Designing a helical minibinder against a ubiquitin-like domain

An exposed beta sheet is an awkward surface to bind. Its hydrophobic side chains lie among charged residues and backbone groups that are content in water, so a binder has to repay whatever solvation it strips away. The target here, a ubiquitin-like domain-containing protein from jawed vertebrates (Gnathostomata), presents such a surface. All structures and changes in binding described here come from computation, not experiment.

Target sequence: MGDIYQIVVIGFRGEKKTVDVATSEDDFNKTTISAFKEKLMVKFPELKGAQFRMMFTDVQLEDTDTFSMRKILNKSTIFLIVRMPGGAAPAHTHTHTHPAG

Starting binder, 84 residues: SEEEREEYIEDLLRDYKQNVDGIVKALRNSRASNEEIDQYIKTLKKLYKDFKKDAEGYEEFIEEFKEKVDEAVEEFEEIKKRQQ

The predicted pose of the binder on its target:
């Protein structure tokens, strides 16, 4: 009791940040990715509005995953994979109105 | 169209390469254990698998990203050797 369970987050600038998640193993294990994202955005508000995905080892994390489902442990590293703003989307607005003859 | 898809994949390659750069920078700026370095390598390899799937049919782009990932993995393996 009294332990702090944490995640190390690596952002797209290579900055290493530690996020406190829970004070018990049970609460840590039950943490959903969506709940973790809320904690992350409070600590790093520059992520609001950015599109990103979260990676743990070789797994892309989904909002409904829990830490136990993905075997995320105390002090595990999660990578933020961020698309560059404004840039890379295909011109998909053209494909809705241009049936190829 | 094929041209629109090619432009999308090229832009996506740029995004993927930037993410690799961030991962490399994070390792260089830390005193990671060999276990942590292995996790970084797994993430790099996952990014390659994802890009290969996303860019199916665009072998030149896939090879370019493979070279980027392989270079990063090689650097991380060298760091592990020096820490033994």
């Amino acid at each position: 009791m009294g332990d702090i369970y944490q995640i190390v987050v690596i952002g797209f600038r290579g900055e290493k940040k530690t996020v406190d998640v829970a004070t018990s193993e049970d609460d840590f294990n039950k943490t959903t990715i969506s709940a973790f994202k809320e904690k992350l955005m409070v600590k790093f508000p520059e992520l609001k509005g950015a599109q990103f995905r979260m990676m743990f080892t070789d797994v892309q994390l989904e909002d409904t995953d829990t830490f136990s489902m993905r075997k995320i442990l105390n002090k595990s590293t999660i990578f933020l994979i961020v698309r560059m703003p404004g840039g890379a989307a295909p011109a998909h607005t053209h494909t809705h109105t241009h049936p190829a003859g | 169209s094929e041209e629109e898809r090619e432009e999308y994949i090229e832009d996506l390659l740029r995004d993927y390469k930037q993410n690799v750069d961030g991962i490399v920078k994070a390792l260089r700026n830390s005193r990671a254990s060999n276990e942590e370095i292995d996790q970084y390598i797994k993430t790099l390899k996952k990014l390659y698998k994802d890009f290969k799937k996303d860019a199916e049919g665009y072998e030149e782009f896939i090879e370019e990203f493979k070279e980027k990932v392989d270079e990063a993995v090689e650097e991380f393996e060298e760091i592990k050797k020096r820490q033994q």

The binder meets the sheet with its first two helices. Its I23, Y40 and T43 gather around target F79, its N19 and L47 cover target I81, and its A26 rests on target I10 and G14. At the edges, binder D15 pairs with target R83 and binder D50 with target R53. Mutations are always in the binder, and each variant is built from and compared with the best design so far, the incumbent.

The variant combining Y8L, E36W, K42I and K46E is predicted to bind far worse than the starting design. Beforehand, binder Y8 lies against target P90, binder E36 grazes target K16, and the two helix 2 lysines cover target M55, T57 and D58. The variant cannot be placed reliably on the target. A glutamate beside target D58 could be repelled, but no single mutation can be blamed.

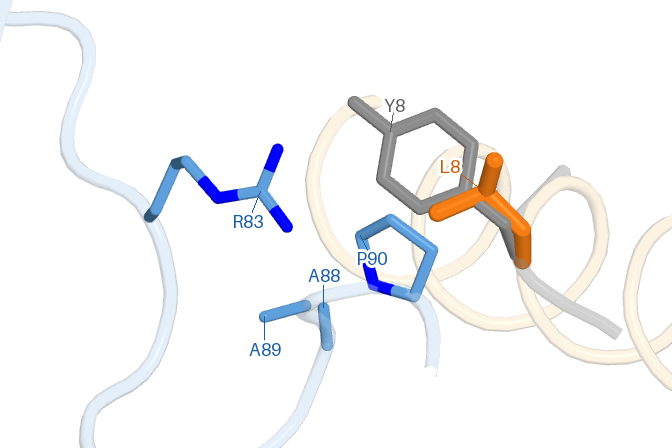
Y8L, laid onto the earlier pose near target R83, A88, A89 and P90, with the old side chain gray, the new one orange and target residues blue. Here and below, any dashes link polar atoms that lie close in one sampled model; the description keeps to bonds found in a majority of the models.

The D11S mutation boosts predicted affinity, and this variant becomes the incumbent. The helix 1 aspartate sits against target A88, whereas the serine has no lasting partner, and binder Y8 also lets go of target P90. Lost contacts do not explain a gain, though shedding charge from a very acidic stretch of helix may help.

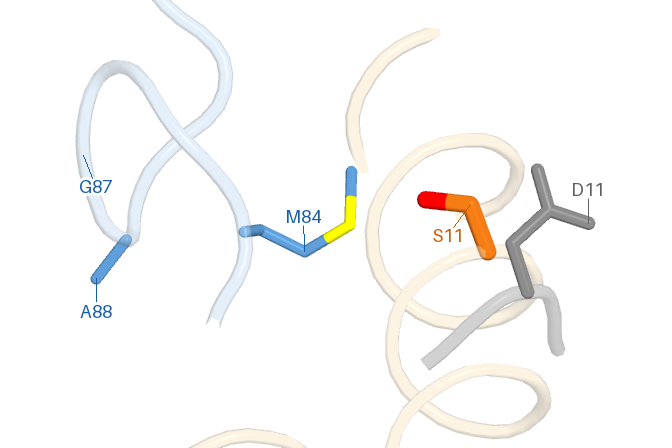
D11S beside target M84, G87 and A88.

Under R14G, computed affinity moves downward. Neither residue at this helix 1 position holds on to the target, yet the binder shifts and its L47 reaches target M55. Glycine favors helices much less than arginine does, so the cost may lie in the binder's own structure.

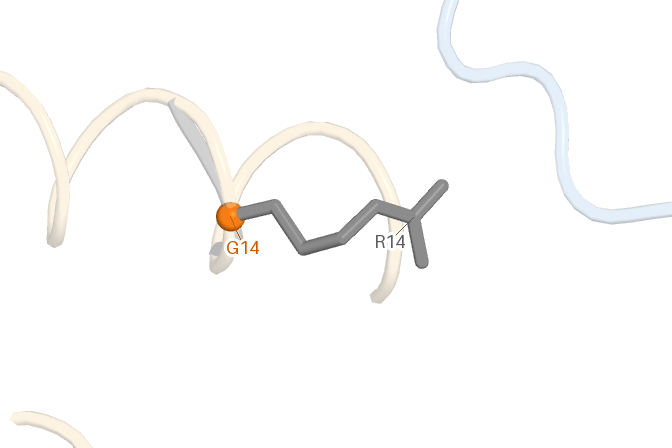
R14G, with the old binder laid onto the new pose and no target residue near enough to draw.

Modelling places L12D, Q18H, A26V and T43A together about level with the incumbent, which stays. Binder V26 keeps target I10 and G14 and extends to target E15 and K16. Against that, binder A43 retains target F79 but cannot hydrogen bond to the backbone of target T57, and binder D12 gives up the leucine's contact with target M84. Binder position 18 contributes little either way. The binder shifts, its Q39 and K42 leave target T57, and gains and losses may simply cancel.

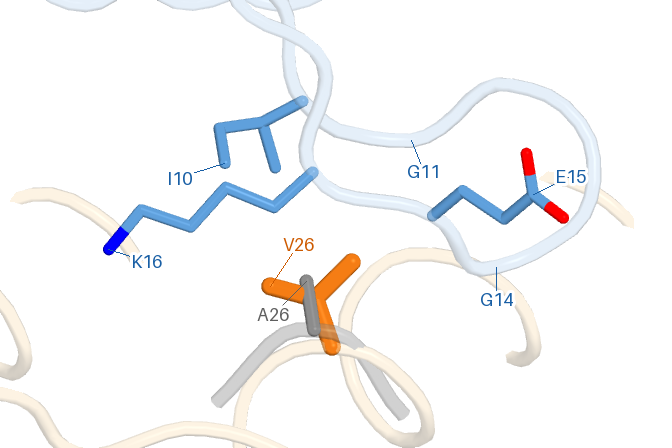
A26V among target I10, G11, G14, E15 and K16.

When the binder takes on N19T, E36K, L47G and D50Q, its expected affinity falls steeply, and no dependable complex emerges. Binder E36 has no regular partner, but the other mutations remove the amide that bonds to the backbone of target V82, the leucine over target I81 and the charge paired with target R53. Any of these losses could matter, as could a glycine within helix 2.

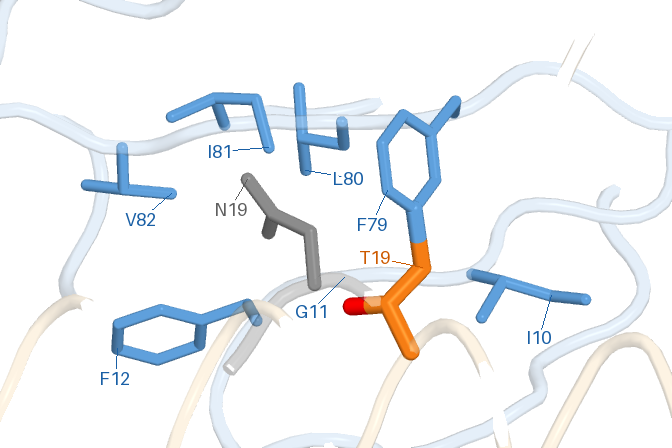
N19T near target F12, F79, I81 and V82.

For A26S, the prediction is that binding holds, and the incumbent keeps its alanine. Serine lies against target I10 and G14 just as alanine does, which suggests room for a hydroxyl but no reward for it.

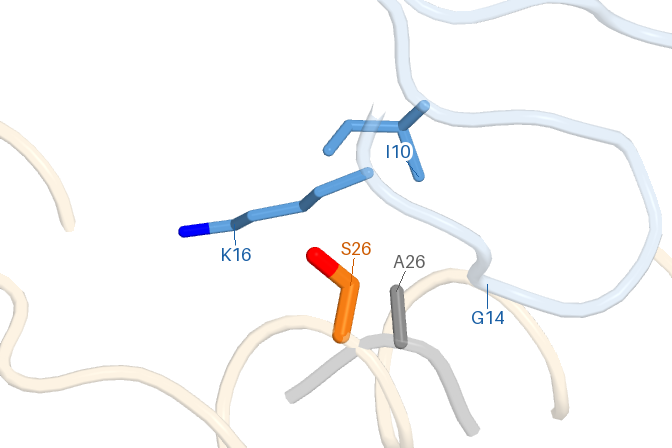
A26S with target I10, G14 and K16.

The N19I variant is judged far worse than the incumbent in predicted binding. The helix 1 asparagine both covers target I81 and hydrogen bonds to the backbone of target V82, while isoleucine yields no credible bound arrangement. A branched hydrocarbon would probably leave that backbone unsatisfied and might crowd it, however hydrophobic the neighbors are.

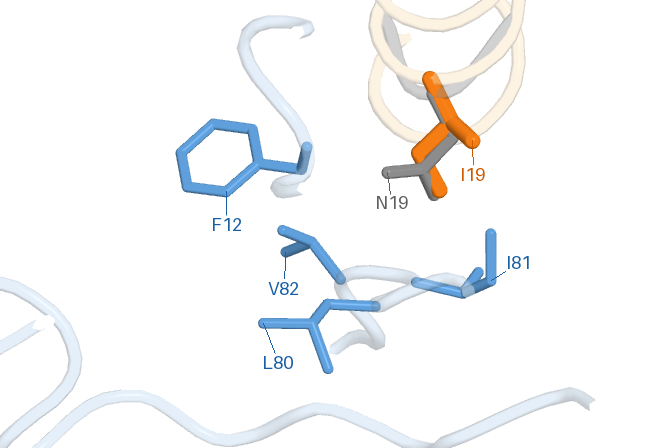
N19I, laid onto the earlier pose beside target F12, L80, I81 and V82.

The G22T mutation compromises modelled affinity. The helix 1 glycine only brushes target F12, R13 and G14, whereas threonine presses on target F12 and bonds to its backbone. The binder moves, gaining a salt bridge from its E36 to target K16 but lifting its L47 off target I81. The added bulk seems to buy peripheral contacts at the expense of a central one.

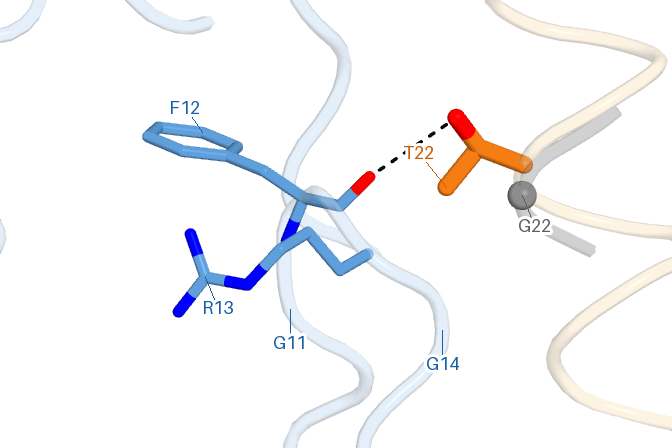
G22T next to target G11, F12, R13 and G14.

With R5G, I23E, K25Y and Y40M, predicted affinity drops sharply, and the binder's placement becomes uncertain. In the incumbent, binder R5 and K25 make little or no contact, while binder I23 and Y40 both lean on target F79. Burying a carboxylate against that ring is a likely cost, though the mutations are not separated.

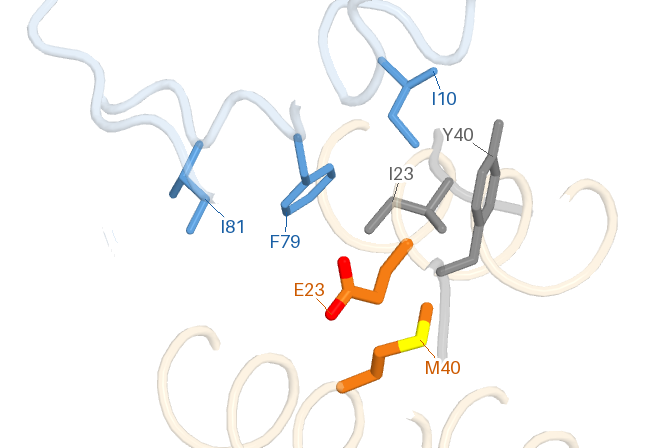
I23E and Y40M with target I10, F79 and I81.

The calculation puts Y16A, A26V, Y40R and D50E together far below the incumbent, with no trustworthy pose. Binder Y16 and D50 both engage target R53 beforehand, so that arginine loses one partner while the other lengthens. Meanwhile a charged side chain replaces the tyrosine on target F79. Either disturbance could account for the result.

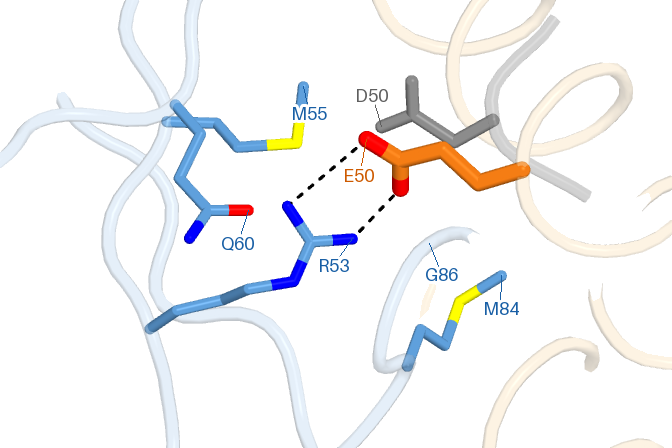
D50E near target R53, M55 and Q60.

Modified by Y16D, the binder rises in predicted affinity and becomes the new incumbent. The tyrosine's hydrogen bond to target R53 gives way to a salt bridge. Nearby on helix 1, binder L12 settles against target R83, and binder D15 recovers its starting bond to the backbone of target M84. A short acid plausibly suits this arginine-bearing corner in both charge and size.

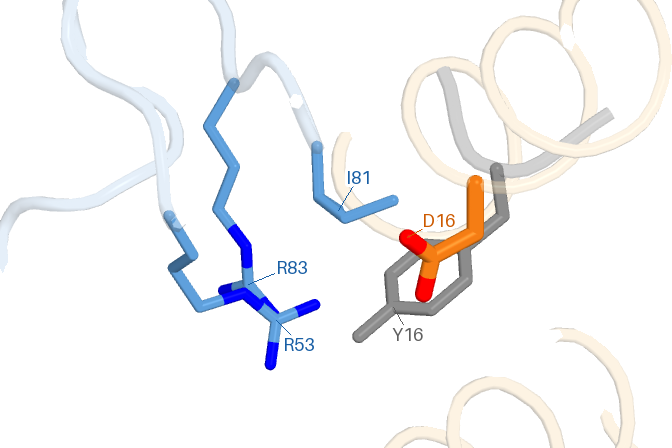
Y16D with target R53, I81 and R83.

In the case of I23V, computed binding worsens. Valine still touches target F79, but the binder shifts, bringing its K25 onto target G14 and its Y40 onto target I10 while breaking the salt bridge from its D16 to target R53. One carbon fewer is apparently enough to change how the helix seats.

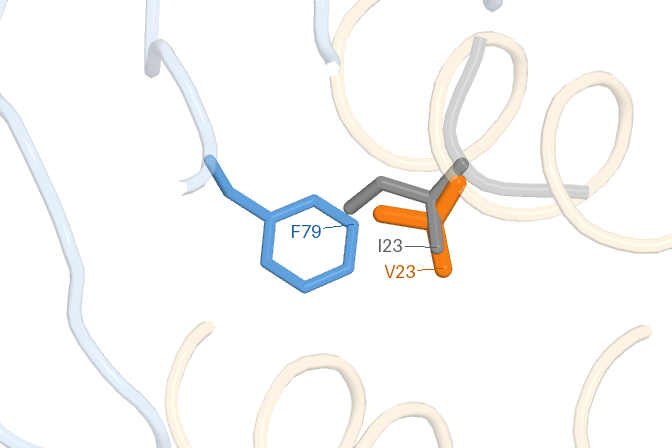
I23V against target F79.

The variant carrying Y8R, A26S, E36M and Y40L is predicted to bind much less well than the incumbent. Binder positions 8 and 36 are marginal before and after, and binder S26 trades target G14 for a bond to the backbone of target E15. Binder L40 meets target I10 instead of F79, the pose moves, and binder D16 parts from target R53. Since A26S alone was tolerated earlier, suspicion falls on the lost tyrosine, without proof.

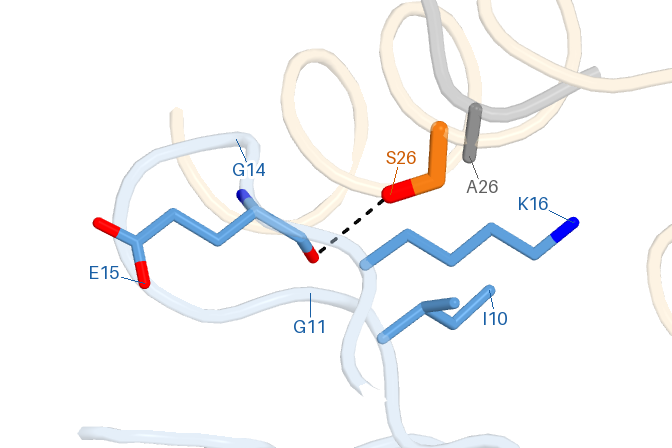
A26S among target I10, G11, G14, E15 and K16.

Together, Y8E, E10K, K46R and K81R boost predicted affinity, and all four pass into the incumbent. On helix 2, binder R46 keeps the lysine's contacts with target M55 and D58 and adds a hydrogen bond to the latter's backbone. Binder E8 only skims target R83 and A88, and binder K10 and R81 make no persistent contact. Elsewhere, target R83 exchanges binder L12 for a hydrogen bond with binder S11 and a salt bridge with binder D15. Binder K25 reaches target G14, while binder D16 loses its bridge to target R53. The new polar bonds are an attractive explanation, but the credit belongs to the set.

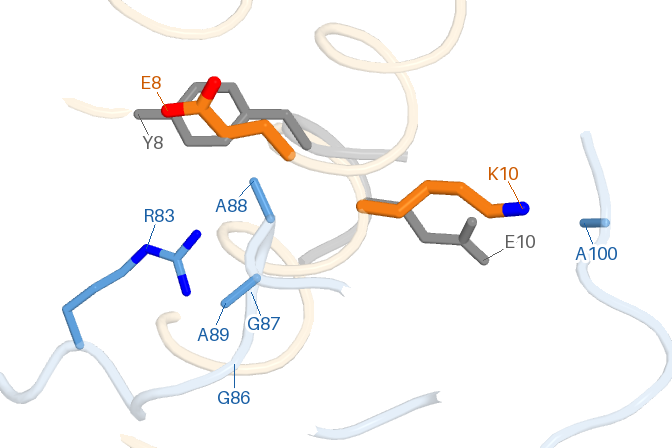
Y8E and E10K with target R83, G86, G87, A88 and A89.

Under R46F, modelled affinity moves far downward. The ring keeps target M55 and finds target Q60, but abandons target D58 and its backbone. Target R83 switches from binder S11 and D15 to binder L12, D16 and D54, and binder S30 releases target K16. Covering the methionine is evidently not enough, and this position seems to need a long, basic hydrogen bond donor.

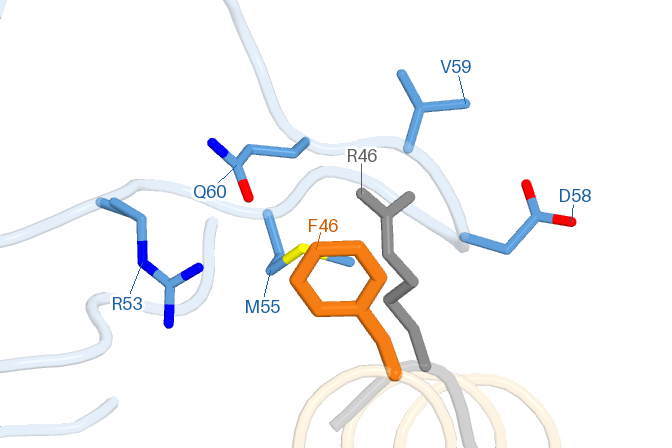
R46F near target R53, M55, D58, V59 and Q60.

Q18G comes out roughly level with the incumbent in predicted binding and is not kept. The glutamine only grazes target F12 and M84, and glycine still grazes the former. Binder Y40 leaves target I10, and target R83 changes partners just as it does with R46F. That rearrangement therefore seems cheap, which points to the local loss at target D58 as the likelier trouble with R46F.

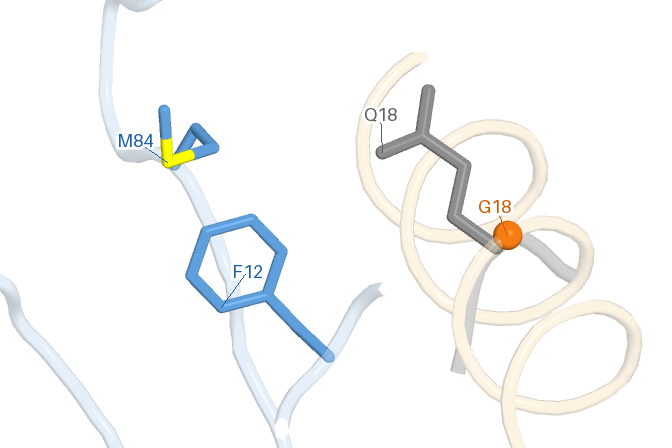
Q18G beside target F12 and M84.

When D15L, S30D, K42R and D50N are introduced, expected affinity falls a long way, and the model finds no convincing complex. The acids paired with target R83 and R53 are both neutralized. The loop serine that bonds to target K16 and the lysine on target T57 change too. Losing the salt bridges is a plausible cause, though neither is tested alone.

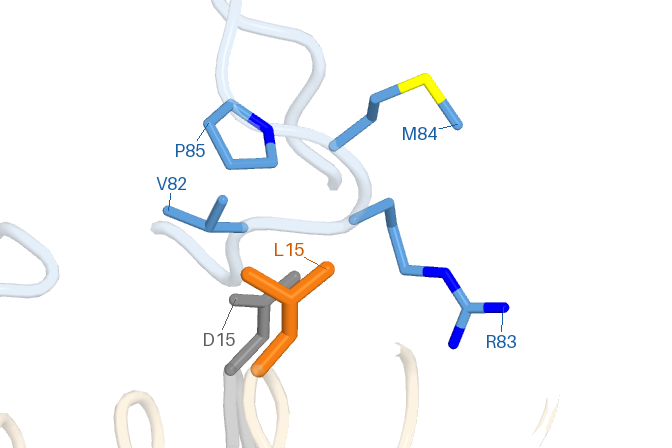
D15L with target V82, R83, M84 and P85.

For T43M, predicted binding worsens greatly. Methionine spreads over target M55, F79 and I81, but forfeits the threonine's hydrogen bond to the backbone of target T57. As the binder shifts, its Q39, R46 and D15 lose their packing against target T57, D58 and M84, respectively. Alanine also lacks that bond and was tolerated alongside other mutations, so excess bulk is the better explanation.

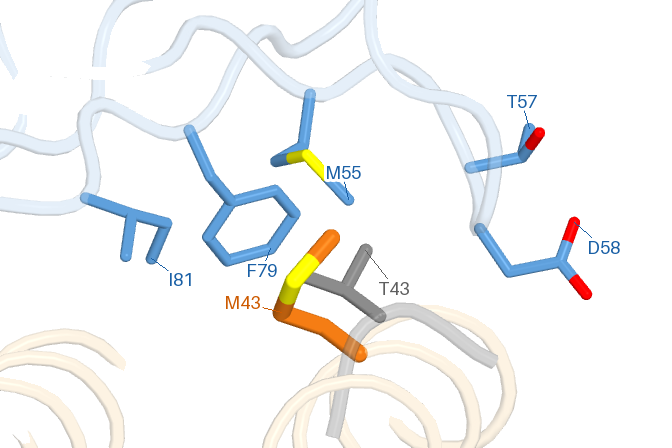
T43M among target M55, T57, D58, F79 and I81.

The I79V variant is computed to bind about as well as the incumbent, which stays. This binder position lies on helix 3, where neither side chain engages the target.

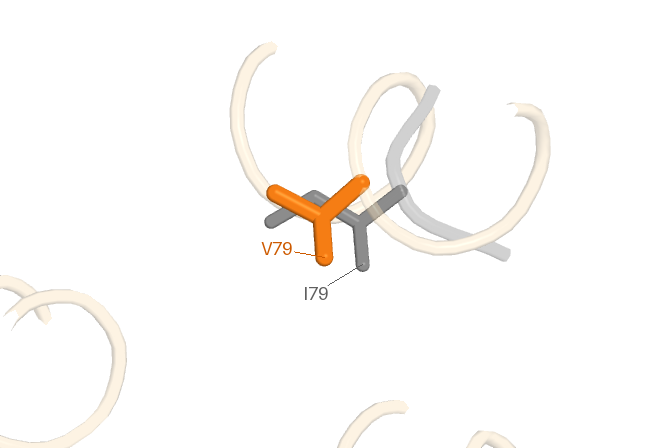
I79V, with no target residue near enough to draw.

The best design overall carries Y8E, E10K, D11S, Y16D, K46R and K81R. It is predicted to bind far better than the start, and its interface is modelled with confidence.

Final binder: SEEEREEEIKSLLRDDKQNVDGIVKALRNSRASNEEIDQYIKTLKRLYKDFKKDAEGYEEFIEEFKEKVDEAVEEFEEIKRRQQ

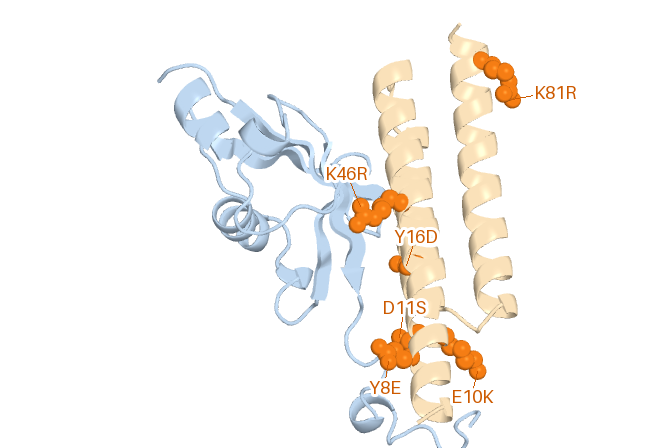
The final complex, with the target pale blue, the binder pale orange and side chains that differ from the start as orange spheres.

The predictions favor a binder that covers target I10, F79 and I81 with closely fitted side chains: isoleucine at binder position 23, a small residue at 26 and, on less direct evidence, tyrosine at 40 and leucine at 47. Around that patch they favor side chains that bond to the target's backbone, with binder N19 reaching target V82, a compact T43 reaching target T57 and R46 reaching target D58. Facing target R53 and R83 they favor acids at binder positions 15 and 50, along with serine at 11 and aspartate at 16, although the latter's salt bridge comes and goes and is absent from the final model.

They disfavor charge against target F79, hydrophobic replacements at binder positions 19 and 46, extra bulk at 22 or 43, and glycine at 14, while binder positions 18 and 79 tolerate the changes tried. On this surface, an added contact is not expected to pay if it pushes the helices off the contacts they already make.